Engineer: The target is a bacterial nuclear transport factor 2 family protein: MHSDIAQLEERLRTAMSTSDVAGLDALIDDRLCFMGADGNLYGKADDLALYRSGTQRITHIAIEDLLIEQHGSTAITVVLADLAGVLSGQPFEGRFRYMRTWVRGELDWKIVSGSVCSVGAPGL

The starting binder is a nanobody, numbered sequentially along its chain: QVKLQESGGGLVQPGESLTLSCAVSVRDFRIERMGWYRQAPGKQREMVASIDRDGGTEYLDSVKGRFTVSRDNTKNTVKLQMNSLKPEDTAIYYCNAAIILGRYIVPYWGQGTQVTVSS

In silico complex, binder last:
């Protein structure tokens, strides 16, 4: 286990579940490339806008499994989590797998890419 | 709010037919996939049939040729035509809709409808 990367993932989980836009801004690289479960690509501005507007509010994230593979100044995390929240007024719950790439810069680690997919969703 | 309402369950004799219907109330979201799952007492929930928005279908092997899934994208309704019913088809049948919510695809479930094929 790489405790630094695990702490970064915990900071991310907390920022997401509290809609902490400043915390998210600090963890995400400006050039983020994120692939959603819908197959579309999203940037940092898209991600932060969902939280800032209140359009997306994740109220609960329970991590079931965390895999960390560190290669020097690069780390890949794979997170299996149960999420609950509200999107555009619509309550949602789901089980999702995230893959994220963290890169250490001069000052701190930042997420440079990621993806999410639905897990256990029937017929998907 | 997303709501799923099943109908069409009941008690039938072996060899008879039933049609299950599910209306999905959704205002601002698109439905990627709709389908039917079933759960018999003491068993795990299993996929019975699913249909994507382009009409692509998938079936549990034991129901192929007997069951047909269809969807009406105008009414957001999914139907399951169940022919040649057998006692082993007895279960609670659940409607399922996988809905696109921003960058997530999220499953929603109905409350279930009982199908009983008597001995």
């Amino acid at each position: 286990m790489h405790s630094d990367i695990a702490q970064l993932e915990e900071r991310l989980r907390t920022a997401m579940s509290t809609s902490d836009v400043a915390g998210l801004d600090a963890l995400i690289d400006d050039r983020l490339c994120f692939m959603g479960a819908d197959g579309n690509l999203y940037g940092k501005a898209d991600d932060l806008a969902l939280y800032r507007s209140g359009t997306q509010r994740i109220t609960h994230i329970a991590i079931e499994d965390l895999l960390i593979e560190q290669h020097g100044s690069t780390a890949i995390t794979v997170v299996l989590a149960d999420l609950a929240g509200v999107l555009s007024g619509q309550p949602f719950e789901g089980r999702f797998r995230y893959m994220r790439t963290w890169v250490r810069g001069e000052l701190d680690w930042k997420i440079v890419s990621g993806s999410v997919c639905s897990v256990g969703a029937p017929g998907l | 709010q997303v709501k799923l309402q099943e109908s069409g369950g009941g008690l039938v004799q072996p060899g008879e037919s039933l049609t299950l219907s599910c209306a999905v109330s959704v205002r601002d979201f698109r439905i990627e996939r709709m389908g039917w799952y079933r759960q018999a007492p003491g068993k795990q929930r299993e996929m019975v049939a699913s249909i994507d928005r382009d009409g692509g279908t998938e079936y549990l092997d034991s129901v192929k040729g007997r069951f047909t899934v269809s969807r009406d994208n105008t009414k957001n309704t999914v139907k399951l035509q169940m022919n040649s019913l057998k006692p082993e088809d007895t279960a609670i049948y659940y409607c399922n809709a996988a809905i696109i919510l921003g960058r997530y695809i999220v499953p929603y479930w109905g409350q279930g409808t009982q199908v009983t094929v008597s001995s």

Analyst: All structures and binding outcomes here are computed predictions, not measurements.

Engineer: The first round is Arg33Pro, in the binder's CDR1. What happens?

Analyst: Arg33 has no consistent contact with the target. The mutation is predicted to be deleterious, and the binder can no longer be placed reliably. Proline restricts the backbone and removes an amide hydrogen, so it may disturb the fold that supports the binding loops. The starting design remains the incumbent, the best so far and the basis for the next mutation.

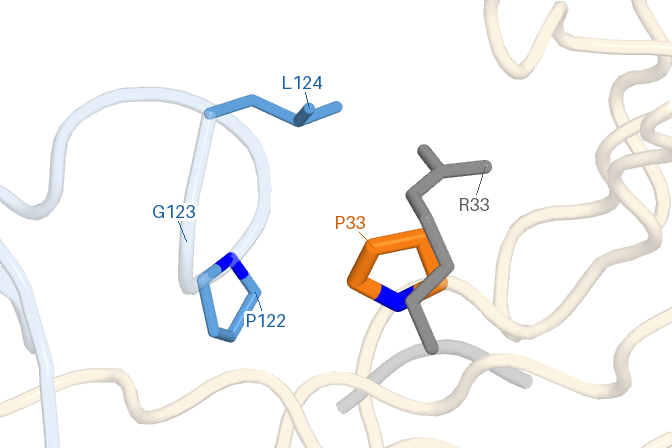
Arg33Pro, with the old side chain in gray, the new one in orange, and target Pro122, Gly123 and Leu124 in blue. These views use one predicted model apiece and draw its polar contacts as dashes; only those that persist from model to model count as bonds in the text.

Engineer: What about Asp52Ser, in CDR2?

Analyst: Asp52 also lacks a lasting target contact. Predicted binding is unchanged, so the incumbent stays. Serine finds no partner either, which suggests that this position has little role at the interface.

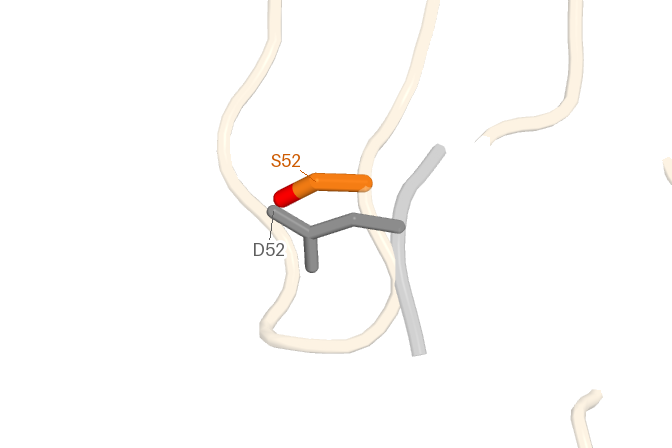
Asp52Ser, with no target residue near enough to be drawn.

Engineer: How does Arg103Leu fare, in CDR3?

Analyst: Arg103 lies against target Phe34 and Tyr42, forms a salt bridge with Asp47, and shares a backbone-to-backbone hydrogen bond with Ala37. The mutation is predicted to be neutral and is not kept. Leucine retains the aromatic contacts and backbone bond and adds target Leu50. Binder Tyr104 gains packing, while binder Tyr108 lets go of target Gln90. Extra nonpolar contact may offset the lost salt bridge.

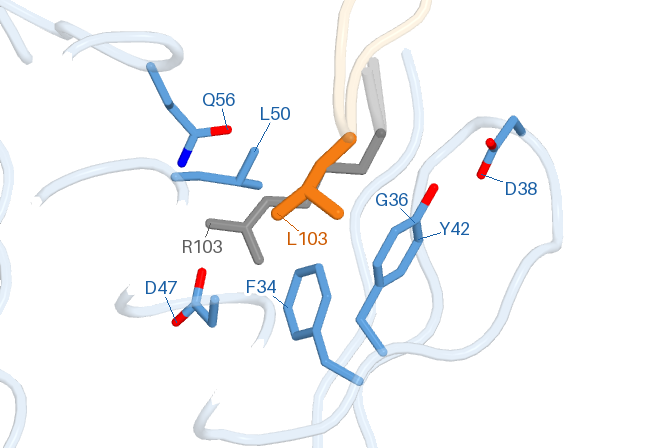
Arg103Leu among target Phe34, Tyr42, Asp47 and Leu50.

Engineer: And Leu101Glu, in the same loop?

Analyst: Leu101 rests against target Leu87, Gln90 and Phe92. The result is a large predicted loss, so leucine stays. No dependable binding arrangement emerges. A carboxylate would probably have to shed water to occupy this largely nonpolar patch, with no positive partner to repay the cost.

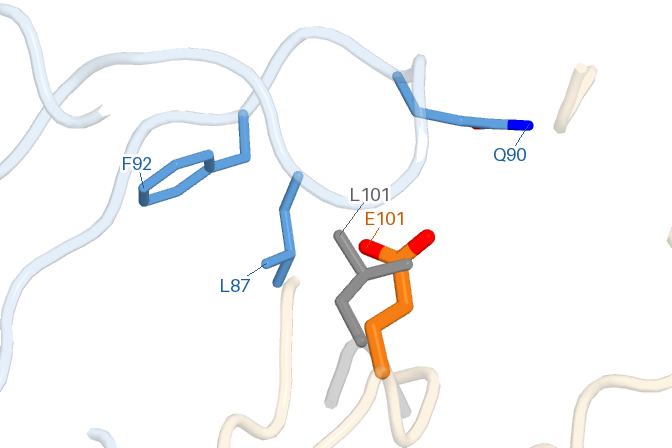
Leu101Glu beside target Leu87, Gln90 and Phe92.

Engineer: What does Ile105Val do, further along CDR3?

Analyst: Ile105 touches target Ala37, and its backbone hydrogen-bonds to Ser118. The variant is predicted to bind about as well as the incumbent, which stands. Valine preserves both interactions, and binder Tyr104 picks up target Phe92. Isoleucine's extra carbon appears dispensable.

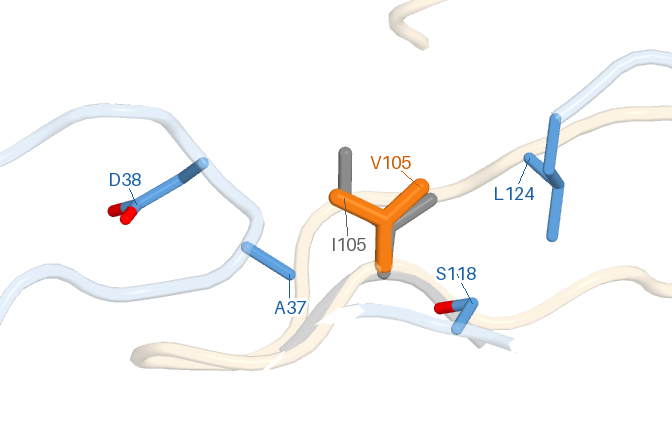
Ile105Val with target Ala37, Asp38, Ser118 and Leu124.

Engineer: What comes of Tyr108Trp, at the end of CDR3?

Analyst: Tyr108 leans on target Gln90 and hydrogen-bonds both to it and to the backbone of Pro91. Predicted binding is reduced, and tyrosine is retained. Tryptophan touches both residues but makes neither hydrogen bond. Binder Arg103 and Tyr104 gain contacts, yet these apparently cannot replace what the tyrosine hydroxyl provides.

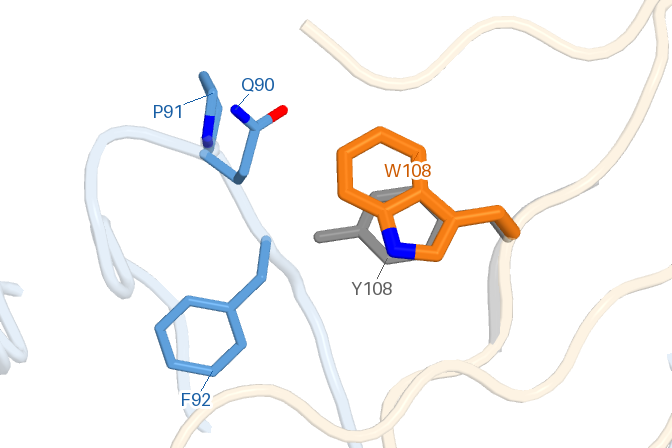
Tyr108Trp next to target Gln90, Pro91 and Phe92.

Engineer: Back at position 101, how does Leu101Tyr compare?

Analyst: The leucine sits on target Leu87, Gln90 and Phe92. This variant is predicted to bind worse and is set aside. Tyrosine reaches the same residues, and some packing appears elsewhere, but binder Val2 loses its hold on target Gln90 and binder Tyr108 loses its hydrogen bond there. The larger ring may crowd its neighbours away from Gln90.

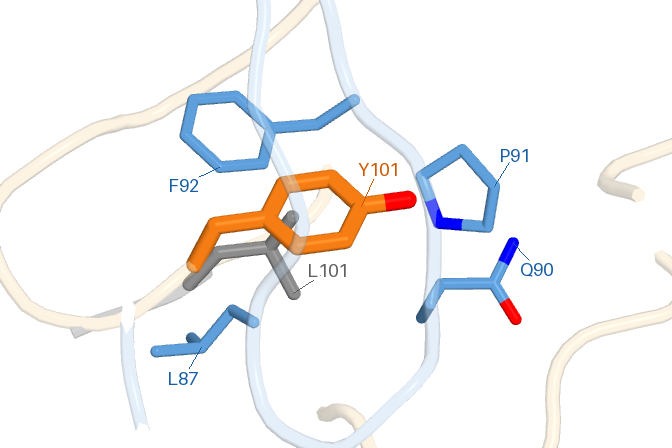
Leu101Tyr alongside target Leu87, Gln90, Pro91 and Phe92.

Engineer: What is the outcome for Ile105Phe?

Analyst: Ile105 has its contact with target Ala37 and its backbone bond to Ser118. The mutation is predicted to be deleterious, so the incumbent holds. The complex becomes too uncertain for contacts to be read. Since valine is tolerated, a plausible explanation is that a rigid aromatic ring is too bulky here.

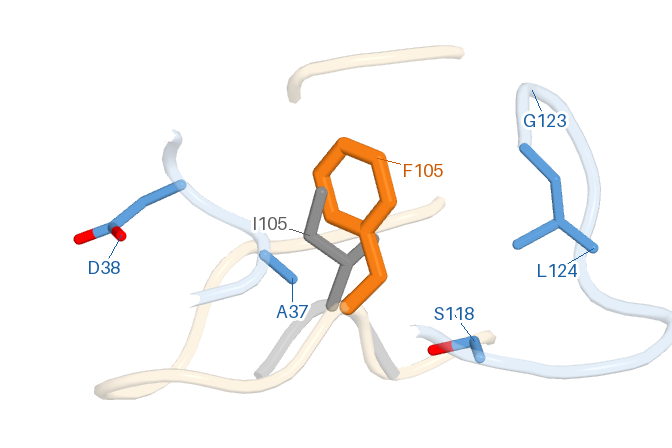
Ile105Phe near target Ala37, Asp38, Ser118 and Leu124.

Engineer: And Ile105Thr?

Analyst: It replaces the same isoleucine against target Ala37 and Ser118. There is no clear predicted gain or loss, and it is not adopted. Threonine only grazes target Ala37, Phe96 and Ser118. Binder Ile100 now meets target Asp38 and binder Tyr104 packs more extensively, while binder Tyr108 releases target Gln90. Close nonpolar packing at 105 seems unnecessary.

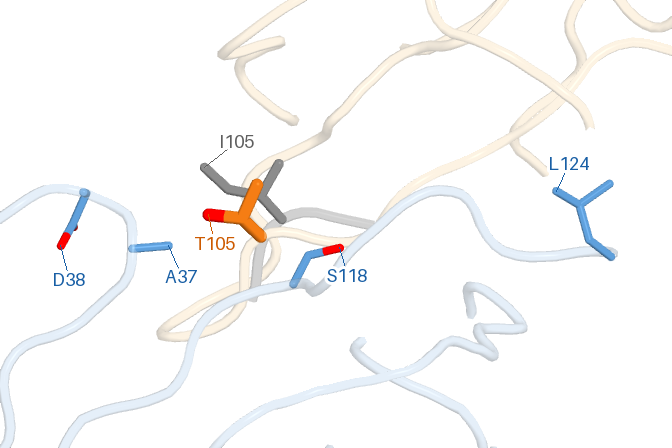
Ile105Thr shown with target Ala37, Asp38, Ser118 and Leu124.

Engineer: This round is Ala98Phe, near the start of CDR3. What follows?

Analyst: Ala98 makes no persistent contact with the target. The mutation is predicted to be neutral, and alanine stays. Phenylalanine reaches target Ala121, in a loop near the chain's end, where a contact may be too peripheral to matter.

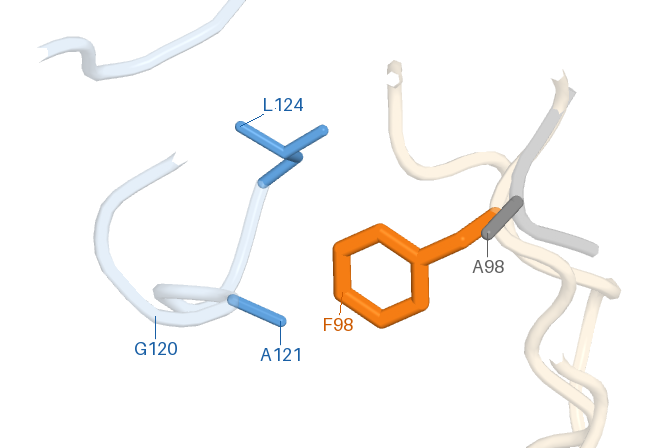
Ala98Phe with target Gly120, Ala121 and Leu124.

Engineer: How about Gly102Leu, in the middle of CDR3?

Analyst: Gly102 only brushes target Asp38, Tyr42 and Leu87. Predicted binding is improved, and this variant becomes the incumbent. Leucine settles against target Leu50, Thr55, Gln56 and Leu87. Binder Tyr104 also gains target Leu87, and the binder's framework Arg45 meets target Leu124, though Tyr108 loses its contacts with target Gln90. The new side chain probably fills space that glycine leaves empty, burying nonpolar surface between a target helix and nearby loops.

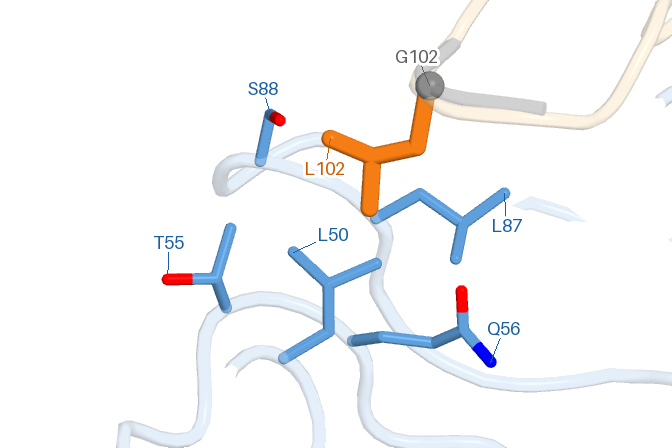
Gly102Leu among target Leu50, Thr55, Gln56 and Leu87.

Engineer: On that background, what does Leu102Ile do?

Analyst: Leu102 contacts target Leu50, Thr55, Gln56 and Leu87. Its isomer is predicted to bind about equally well, so leucine carries forward. Isoleucine keeps all but Gln56, suggesting that nonpolar bulk matters more here than exact branching.

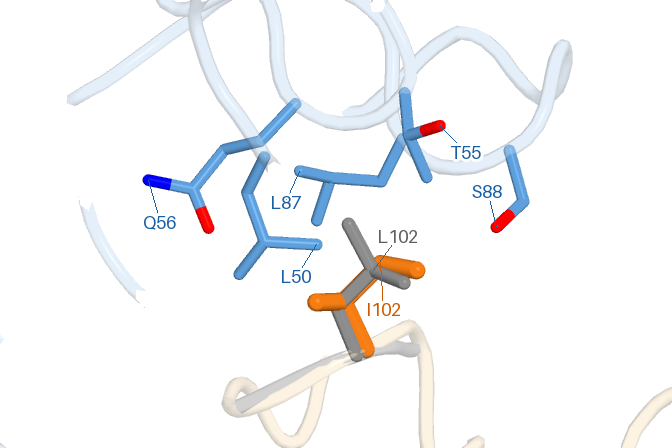
Leu102Ile beside target Leu50, Thr55, Gln56 and Leu87.

Engineer: What happens with Val106Asn, also in CDR3?

Analyst: Val106 presses against target Phe92. The mutation is predicted to be strongly deleterious and is dropped. The binder has no trustworthy placement afterwards. Asparagine is similar in size but polar, so the likely problem is an amide with unmet hydrogen-bonding needs where valine covers an aromatic ring.

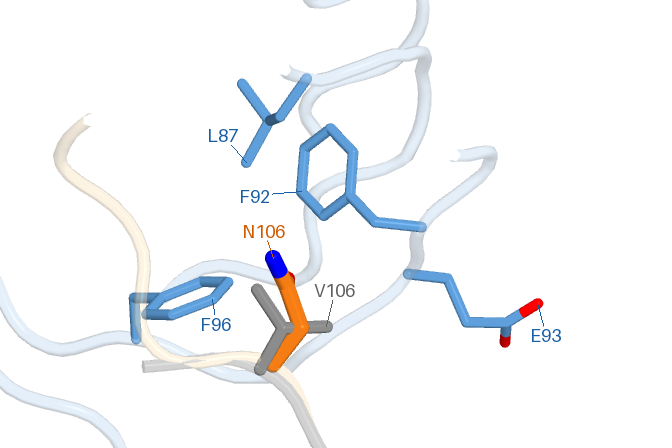
Val106Asn laid onto the earlier design's pose, with target Leu87, Phe92, Glu93 and Phe96.

Engineer: And Tyr108Asn?

Analyst: In the incumbent, Tyr108 hydrogen-bonds to the backbone of target Pro91. Replacing it brings a predicted loss, so it stays. Asparagine merely skims target Gln90, and binder Gln1 loses its contact with Pro91. The shorter side chain probably cannot reach that backbone. Tryptophan forfeits the same bond, which points to the value of tyrosine's particular reach and hydroxyl.

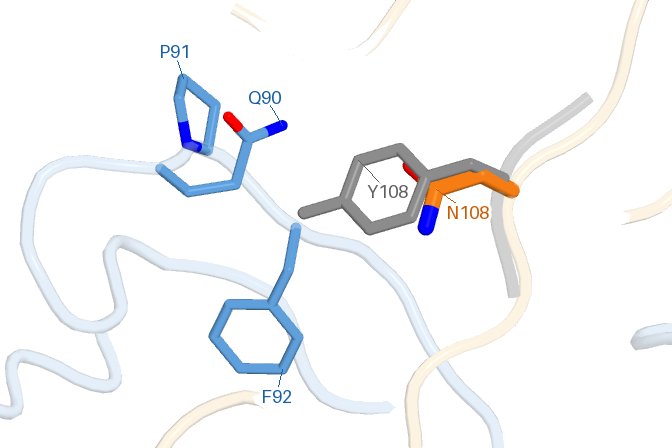
Tyr108Asn near target Gln90, Pro91 and Phe92.

Engineer: How does Ile105Glu turn out?

Analyst: Ile105 still touches target Ala37 and bonds through its backbone to Ser118. The mutation is predicted to be beneficial and joins Gly102Leu in the incumbent. Glutamate makes only glancing contact with target Ala37, Phe96 and Ser118, while binder Ile100 gains target Asp38 and binder Tyr104 gains target Ile58. The loop may seat differently, but the contacts do not really explain the gain: no salt bridge appears, and threonine produces similar shifts without benefit.

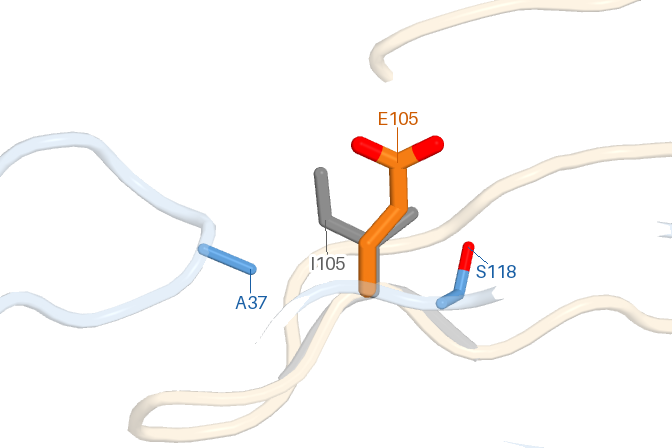
Ile105Glu next to target Ala37 and Ser118.

Engineer: What about Arg103Lys?

Analyst: Arg103 lies along target Phe34, Tyr42 and Asp47, with its salt bridge to Asp47 and backbone bond to Ala37. Predicted binding is unchanged, and arginine remains. Lysine keeps the aromatic contacts, the salt bridge and the backbone bond, and the backbone of binder Glu105 now bonds to target Ser118. One long, positive side chain seems to serve as well as the other.

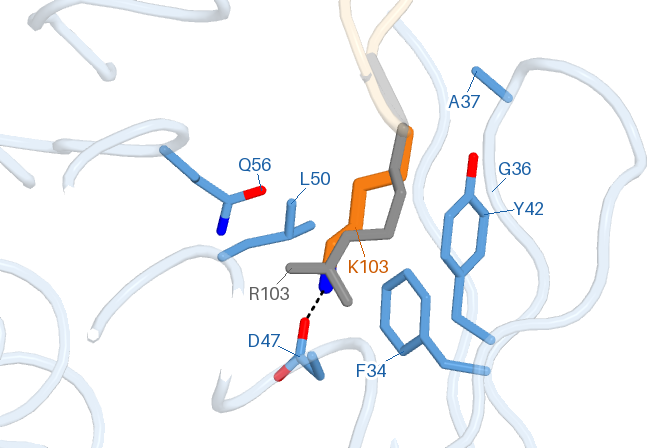
Arg103Lys with target Phe34, Ala37, Tyr42 and Asp47.

Engineer: And Arg103Phe?

Analyst: The arginine again engages target Phe34, Ala37, Tyr42 and Asp47. This mutation is predicted to be neutral, leaving the incumbent in place. Phenylalanine gives up the salt bridge but retains the packing and backbone bond, and extends to target Leu50 and Gln56. As with leucine, broader packing may compensate for the missing charge.

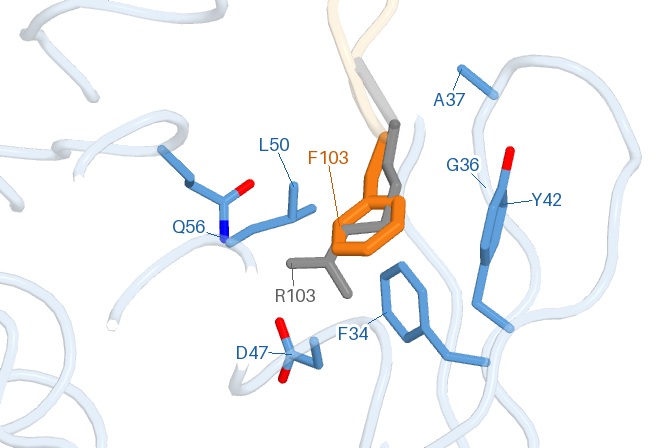
Arg103Phe among target Phe34, Tyr42, Asp47, Leu50 and Gln56.

Engineer: Which design is best overall?

Analyst: The one carrying Gly102Leu and Ile105Glu. It is predicted to bind far better than the starting design, with moderate confidence in the modelled interface. Its sequence is: QVKLQESGGGLVQPGESLTLSCAVSVRDFRIERMGWYRQAPGKQREMVASIDRDGGTEYLDSVKGRFTVSRDNTKNTVKLQMNSLKPEDTAIYYCNAAIILLRYEVPYWGQGTQVTVSS

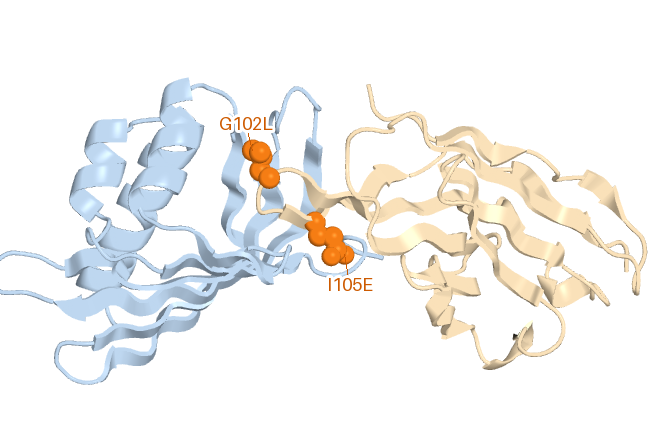
The whole final complex, with the target in pale blue, the binder in pale orange, and the Gly102Leu and Ile105Glu side chains as orange spheres.

Engineer: So what does this target want from a binder?

Analyst: The predictions favor an interface carried by CDR3, with aliphatic side chains on the target's nonpolar patches. That means leucine at binder position 101 against target Leu87 and Gln90, leucine or isoleucine at 102 between target Leu50 and Leu87, and valine at 106 on target Phe92. Position 103 accepts a positive or nonpolar side chain, and every version tried covers target Phe34 and Tyr42 and keeps the backbone bond to Ala37.

Tyrosine is favored at 108, apparently for its hydrogen bond to target Pro91. Binder Tyr104 nestles among target Ile58, Leu83, Leu87, Phe96 and Val116 and hydrogen-bonds to Tyr98, so it looks central, although no mutation tests it. At 105, glutamate is preferred for unclear reasons, with isoleucine, valine and threonine tolerated.

The predictions argue most strongly against glutamate at 101 and asparagine at 106, both polar groups facing nonpolar target surface. They also disfavor tyrosine at 101, phenylalanine at 105, tryptophan or asparagine at 108, and proline at 33.